# A nanobody against a cyanobacterial DUF2442 protein

The starting design was a nanobody whose CDR2 and CDR3 loops met along a strand of its target, a DUF2442 domain-containing protein from Cyanobacteriota.

Starting nanobody: QGQLVESGGGLVQPGGSLRLSCADAGDTFSYASLAWYRQAPGKERELVARILLSGSIRYADFVKGRFTISRDNAKSTLYLQMNSLKPEDTAMYYCARARFGNYIVDYWGQGTRVTVSA

Target: MLYKITKLTIEADHKLRIFYANESNIVVDFNPIIEKGGVLSKLAAPEFFAQVSIGESGRYIQWPEEIEFCADALWFESHPKDNKFQASNEELLTK

Predicted complex (target, then binder):
């Protein structure tokens, strides 16, 4: 099933509360993502972090500098048993 | 192994054209940012072109209008049309999928070789 985001609220310490159409919400801590470096380190600046918005049909969230996160992938961070693709080898892209 | 399969590489003369394809048999193709990367021997892997979840497209500076990335969701296939090829384009070309964050690749294809030489 496709997960759709309906609302975002910014919480302290680079955390984002994400509300879904299924009436649930999660909190995602972006500090580990910021620590990966590269373009993602821009999220550390509070004024940049605050520029987050919900993408078309609630299917992703986005920031400037082409930073995007899939709604399903954000859900799986809090619900790893729902993630059929959790065994992938992740690699940070610097560009 | 994985669901991303590249094809369309080969040997071509300078100034020639190739069209690379990347087929994804998985059910997450339309939920991902998709990209082409390349790696020449002894060099680091580098971005060639990217299509974001938003539909926005980014090309590396060296592309300079010579390449065009596209996706066909009905066929679950990513394309790279390469025109005006130069010897410095010689590399392994990889298809990449990023579901979590578009800067975090979660799967790489096996690659297809492109050789540009007289």
């Amino acid at each position: 099933m496709l997960y759709k985001i309906t609302k975002l609220t910014i919480e302290a310490d680079h955390k984002l509360r994400i509300f879904y159409a299924n009436e649930s919400n999660i909190v995602v801590d972006f500090n580990p993502i910021i620590e990966k470096g590269g373009v993602l380190s821009k999220l550390a600046a509070p004024e940049f972090f605050a520029q987050v918005s919900i993408g078309e049909s609630g299917r992703y969230i986005q920031w400037p500098e082409e930073i995007e996160f899939c709604a399903d992938a954000l859900w799986f961070e809090s619900h790893p048993k729902d993630n059929k693709f959790q065994a992938s080898n992740e690699e940070l892209l610097t560009k | 192994q994985g669901q991303l399969v590249e094809s369309g590489g080969g040997l071509v003369q300078p100034g020639g054209s190739l069209r690379l394809s990347c087929a994804d048999a998985g059910d997450t193709f339309s939920y991902a940012s998709l990209a082409w990367y390349r790696q020449a021997p002894g060099k680091e892997r580098e971005l060639v072109a990217r299509i974001l979840l938003s539909g926005s497209i980014r090309y590396a500076d060296f592309v300079k209008g010579r390449f065009t990335i596209s996706r066909d969701n009905a066929k679950s296939t990513l394309y790279l049309q390469m025109n005006s090829l130069k010897p410095e384009d010689t590399a392994m070309y990889y298809c990449a999928r990023a579901r979590f964050g578009n800067y975090i690749v979660d799967y790489w294809g096996q690659g297809t070789r492109v050789t540009v030489s007289a």

Residues are numbered sequentially along each chain, not by an antibody scheme. The nanobody's CDR2 faced target Tyr60, Glu66 and Glu68, while CDR3 hydrogen-bonded to the strand at target Glu68 and Cys70 and reached the neighbouring helices. Framework residues met the target's C-terminal tail. All structures were modelled, and the effects on binding were computed from them rather than measured. Each mutant was compared with its parent sequence, the best design up to that point.

## CDR1 and the target strand

The first mutant was Y31S/N102S. Binder Tyr31 had touched target Leu2, and binder Asn102 had hydrogen-bonded to the backbone of target Glu66 and Glu68. Computed binding went up, and this became the parent sequence. Ser102 kept those bonds and also fitted against Glu68, while Ser31 bonded to target Arg59. Either serine could have supplied the gain.

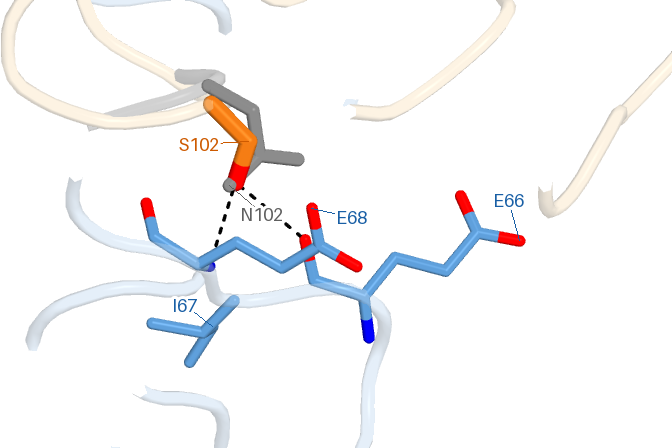
N102S beside target Glu66, Ile67 and Glu68, with the old side chain gray, the new one orange and the target residues blue. Each close-up shows one of several predicted models, with close polar atoms joined by dashes; a bond that most other predictions lack is treated as absent in the text.

T28I replaced a CDR1 threonine that rested on target Phe85. The mutant ranked about level with the parent and was not kept. Isoleucine met the same ring, so extra hydrophobicity there apparently added little.

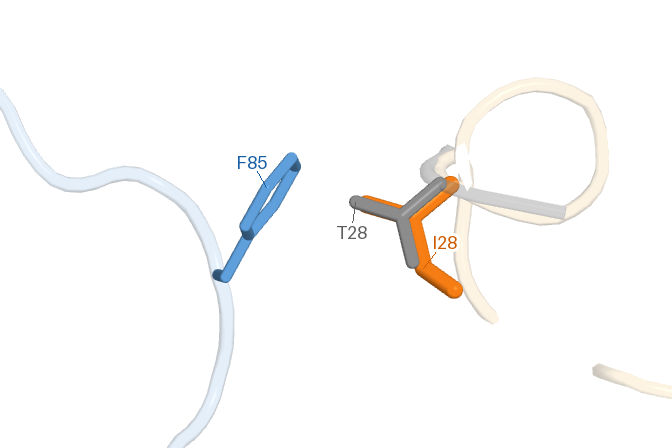
T28I next to target Phe85.

## CDR2 and the acidic patch

S33R/R50L/R99Y/F100W altered all three loops. Binder Ser33 had grazed target Glu68, and binder Arg50 had formed a salt bridge with target Glu66. In CDR3, Arg99 had touched target Phe85, and Phe100 had sat among target Ile33, Phe69, Ala73, Leu74 and Glu77. The mutant scored far below the parent. It could not be placed reliably on the target, leaving no contacts to explain the drop.

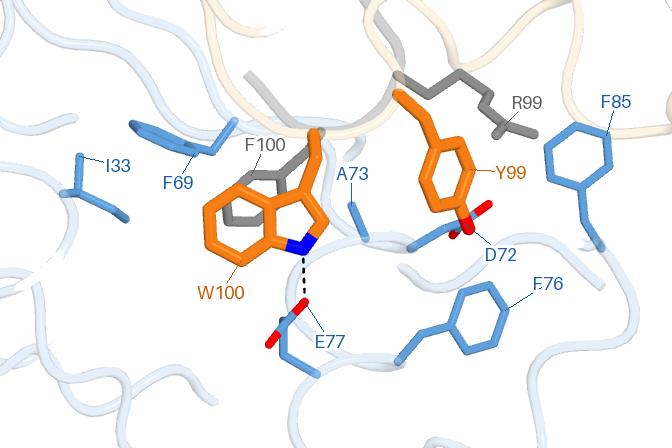
F100W and R99Y with target residues including Phe69, Ala73, Glu77 and Phe85.

R50G by itself removed the side chain that paired with target Glu66 and bonded to the backbone of target Lys95. Predicted affinity was far lower. Glycine made no lasting contact, and the binder's contacts around target Phe85 and Gln86 thinned too. A long, positive side chain probably suited this acidic patch, although glycine may also have loosened the binder's backbone.

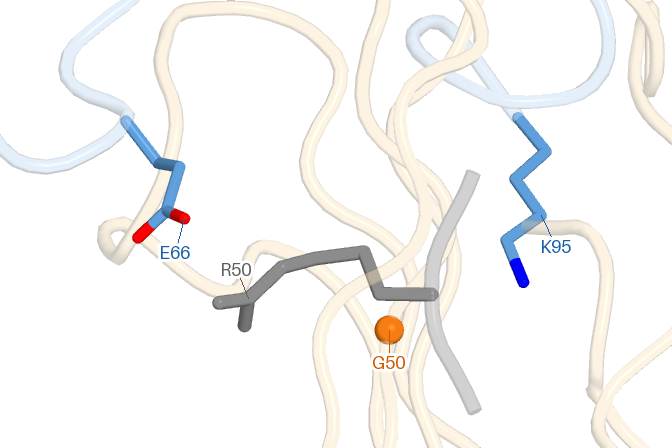
R50G with target Glu66 and Lys95.

T28S/R50Q/L52W/D106N changed that arginine along with binder Thr28, on target Phe85; binder Leu52, across target Glu66 and Glu68; and binder Asp106, whose backbone bonded to target Ser88. Computed binding fell steeply. No dependable model of the complex emerged. Losing Arg50 was a plausible cause, but the bulky tryptophan or the other mutations could have contributed.

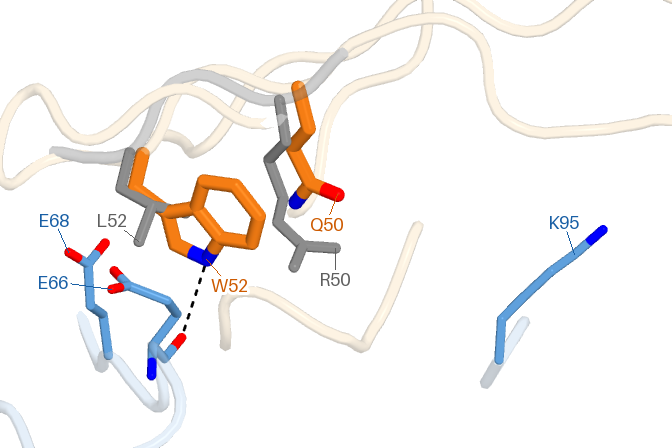
L52W and R50Q with target Glu66, Glu68 and Lys95.

S54K exchanged a CDR2 serine that lay against target Tyr60 and bonded to target Glu68 through both side chain and backbone. The mutant ranked lower. Lysine kept the Tyr60 contact and the backbone bond, but formed no salt bridge to replace the hydroxyl's bond. A short, well-placed donor seemed more useful here than a complementary charge.

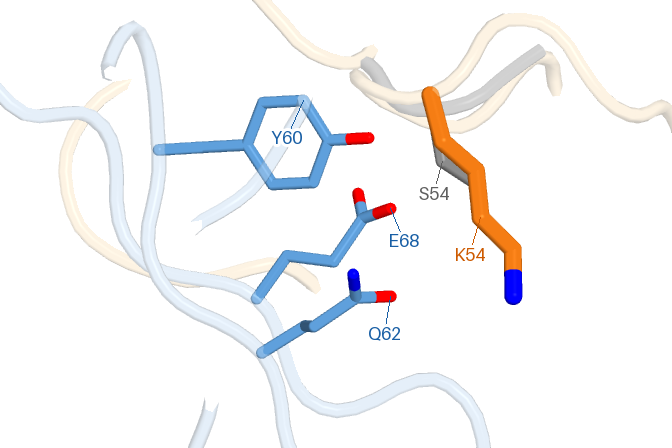
S54K with target Tyr60, Gln62 and Glu68.

## CDR3 between the strand and the helices

I104Y put a ring where a binder isoleucine had touched target Lys36, Leu40 and Glu90. Computed binding went down. Tyrosine retained Lys36 and Leu40 but lost Glu90, and binder Arg99 let go of target Phe85 and Gln86, suggesting that the larger residue disturbed the seating of the loop.

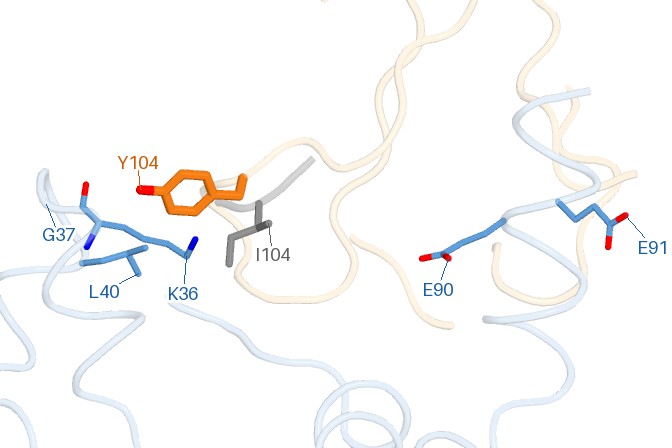
I104Y with target Lys36, Leu40 and Glu90.

In G101S/Y103H, the binder's glycine had only brushed target Glu68 and Phe69. Its tyrosine had spread over target Val39, Leu40, Glu66, Ile67, Leu93 and Lys95 and bonded to the Glu65 backbone. This mutant scored below the parent. Ser101 leaned on Phe69, while His103 covered less surface and bonded to the Glu66 backbone instead. The smaller ring may have filled the site less well, though the serine's effect could not be separated.

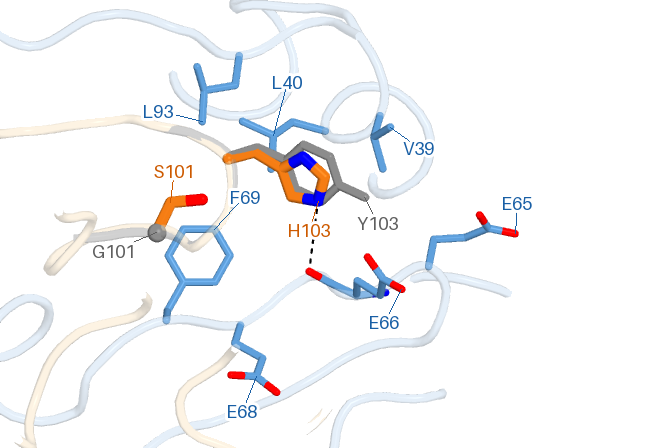
Y103H and G101S with target residues including Val39, Leu40, Glu65 and Phe69.

S31Y/L52S/F100L/G101S changed the binder's serine bonded to target Arg59, its leucine over the glutamates, its phenylalanine between strand and helices, and the adjacent glycine. It ranked far lower. Tyr31 touched target Leu2 and Arg59, and both new serines bonded to target Glu68. However, Ser52 gave up the leucine's packing, and the Leu100 side chain reached only target Phe69 and Ala73. The new polar bonds apparently did not offset the lost nonpolar contact, but no single mutation could be blamed.

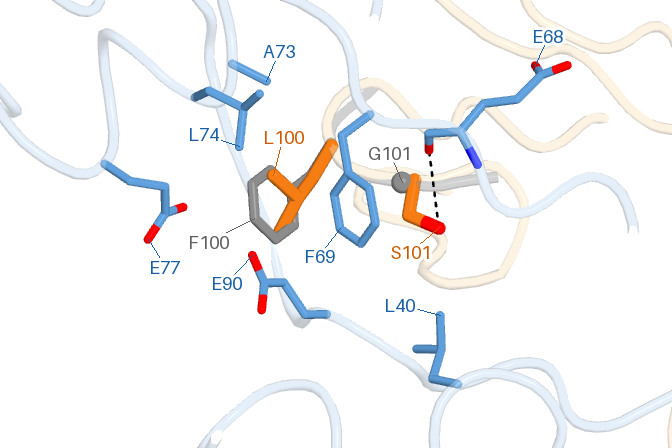
F100L and G101S with target residues including Glu68, Phe69 and Ala73.

G101F/S102Y placed aromatic rings at that glycine and at the binder serine bonded to the backbone of target Glu66 and Glu68. Predicted affinity dropped sharply. The rings found target Phe69 and Glu66, respectively, but the backbone bonds from binder positions 100 and 102 to target Cys70 and Glu68 disappeared. The added bulk probably pried CDR3 off the strand.

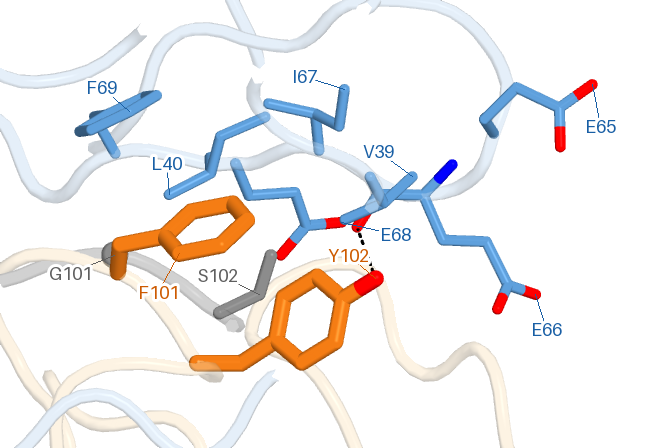
S102Y and G101F along target Glu65 to Phe69, with target Val39 and Leu40.

A32S/R99Y/F100L/V105Y involved binder Ala32, which had no regular partner; Arg99, at target Phe85 and Gln86; the buried Phe100 of CDR3; and binder Val105, at Glu91 and Leu93 of the target's tail. The mutant ranked higher and became the parent sequence. The nanobody shifted on the target. Tyr99 settled on target Ala73, and Leu100 touched target Phe69, Ala73 and Leu93 while keeping the backbone bond to Cys70. Neither Ser32 nor Tyr105 made a lasting contact, and the hold on the tail loosened. The gain may have come from the new seating as a whole, since F100L had also appeared in a much poorer combination.

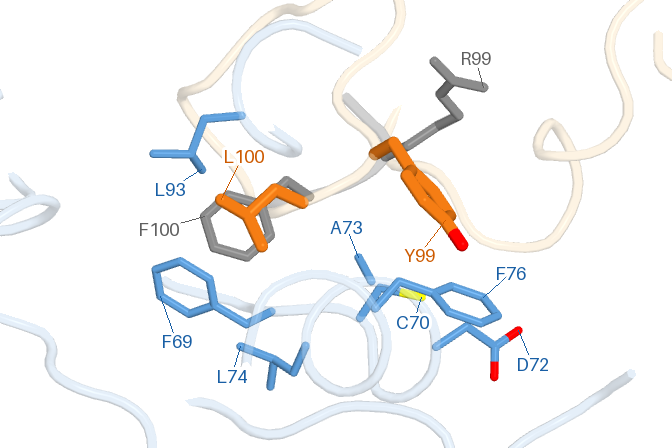
F100L and R99Y with target residues including Phe69, Cys70, Ala73 and Leu93.

## Around the target's Glu66, Glu68 and Ala73

R50H/Y99R replaced the binder's salt bridge partner for target Glu66 and reverted the tyrosine on target Ala73. Computed binding went far down. His50 scarcely reached Glu66, and Arg99 only skimmed target Cys70, Ala73 and Asn83. This again fitted a need for Arg50, though both positions lost contact.

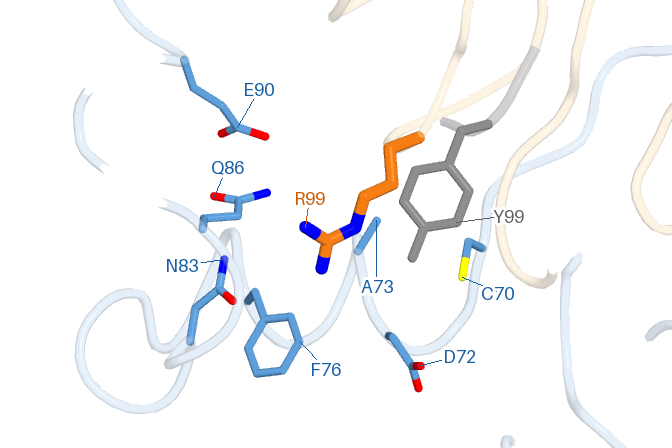
Y99R with target residues including Cys70, Ala73 and Asn83.

S33I enlarged a CDR1 serine that lay just within reach of target Glu68. Predicted affinity was higher, and the mutation was carried into the parent sequence. The isoleucine itself still hardly touched Glu68, so its direct contacts did not explain the gain. It may have adjusted the neighbouring loops: binder Leu53 now met Glu68, and binder Ser102 took over from Tyr103 against target Ile67.

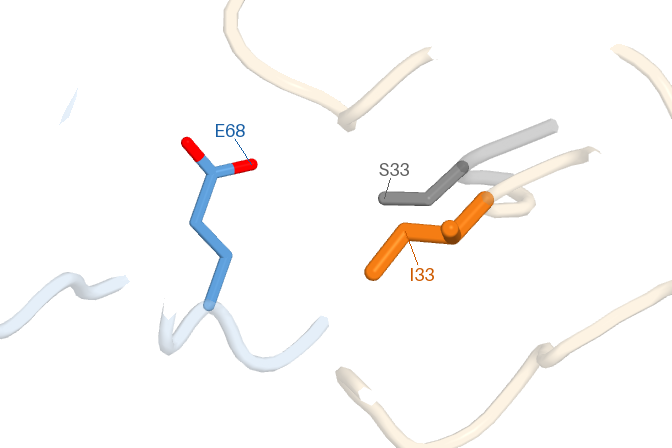
S33I near target Glu68.

S54R/R97K/G101S/S102E changed both binder serines that bonded to target Glu68, the glycine beside the strand, and binder Arg97, which had no stable target contact. The mutant ranked far below the parent. Its position on the target was too uncertain to interpret, although a glutamate at binder position 102 could have been repelled by the acidic patch.

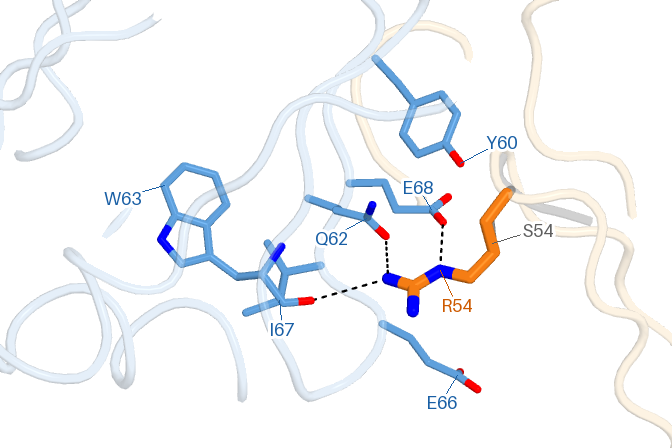
S54R with target residues including Tyr60, Glu66 and Glu68.

L52I/Y99V/L100F/Y103Q altered the binder's leucine over the glutamates and three CDR3 residues: Tyr99, on target Cys70 and Ala73; Leu100, on target Phe69 and Ala73; and Tyr103, on target Val39 and Leu40. A large fall in computed binding followed. Ile52 preserved its contacts, but the nanobody moved, and Val99 and Gln103 were nearly out of reach. Phe100 met target Ala73 and Glu77 without the backbone bond to Cys70. A general loosening of CDR3 was the likely cause.

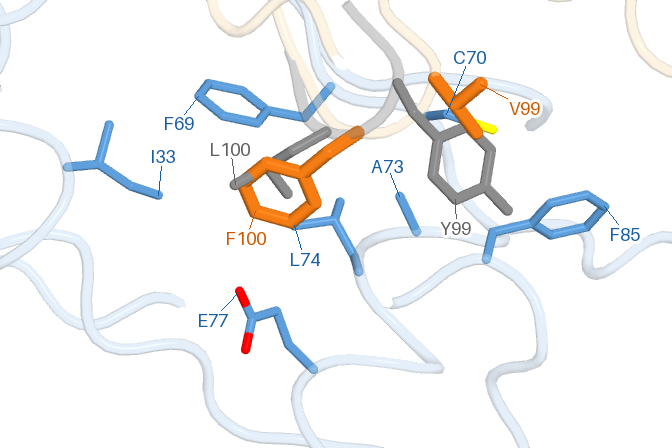
L100F and Y99V with target residues including Phe69, Cys70, Ala73 and Glu77.

L52T/R97M replaced the same CDR2 leucine, on target Glu66 and Glu68, and the noncontacting binder Arg97. Predicted affinity was much lower. Thr52 touched and bonded to Glu68 but left Glu66, Met97 remained unengaged, and binder Leu100 lost its hold on target Phe69, Cys70 and Ala73. Either mutation might have unsettled CDR3 indirectly.

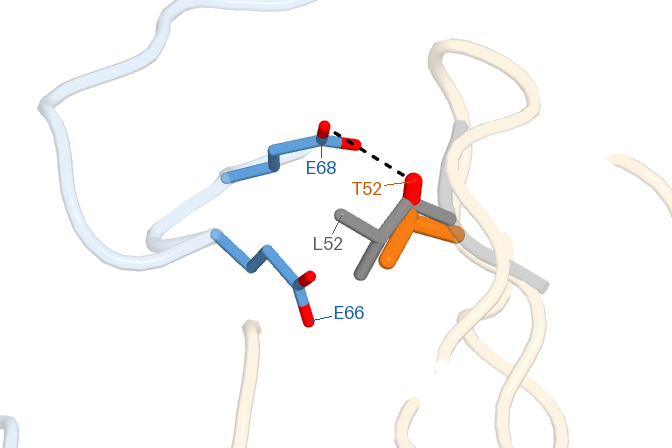
L52T with target Glu66 and Glu68.

Y99F removed the hydroxyl from the binder tyrosine lying on target Cys70 and Ala73. Computed binding was essentially unchanged, and the parent was retained. Phenylalanine additionally touched target Asp72, Phe76 and Phe85. The hydroxyl thus seemed dispensable, and the wider contact brought no evident benefit.

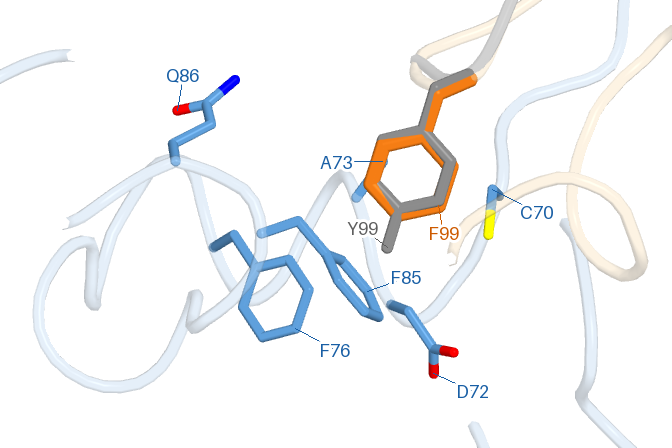
Y99F with target Cys70, Asp72, Ala73, Phe76 and Phe85.

## The interface as a whole

The best design carried Y31S/A32S/S33I/R99Y/F100L/N102S/V105Y. It ranked far above the starting nanobody, and its interface was predicted with confidence.

Final sequence: QGQLVESGGGLVQPGGSLRLSCADAGDTFSSSILAWYRQAPGKERELVARILLSGSIRYADFVKGRFTISRDNAKSTLYLQMNSLKPEDTAMYYCARAYLGSYIYDYWGQGTRVTVSA

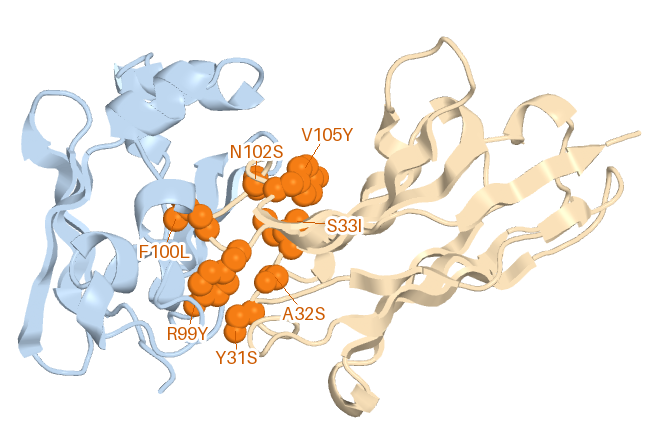
The final complex, with the target pale blue, the binder pale orange and side chains that differ from the start as orange spheres.

The predictions favored a binder that held the target from Glu66 to Cys70 with both CDR2 and CDR3. In CDR2, Arg50 and Arg58 supplied positive charge for target Glu66, Leu52 and Leu53 supplied nonpolar packing, and Ser54 offered a short hydrogen-bond donor to target Glu68. Binder Leu53 and Arg58 were never varied. In CDR1, isoleucine was preferred to serine at position 33 despite little direct contact.

In CDR3, the favored pattern was an aromatic ring at 99, a hydrophobic residue at 100, and small residues at 101 and 102 that left the backbone free to pair with the strand. Binder Tyr103 and Ile104 covered the helical surface around target Leu40. The predictions argued against replacing Arg50, putting lysine at 54 or tyrosine at 104, and crowding 101 and 102 with rings. Replacing binder Leu52 or Tyr103 also accompanied lower rankings, though only tested alongside other mutations. Contacts with the target's tail appeared more expendable than those along its strand.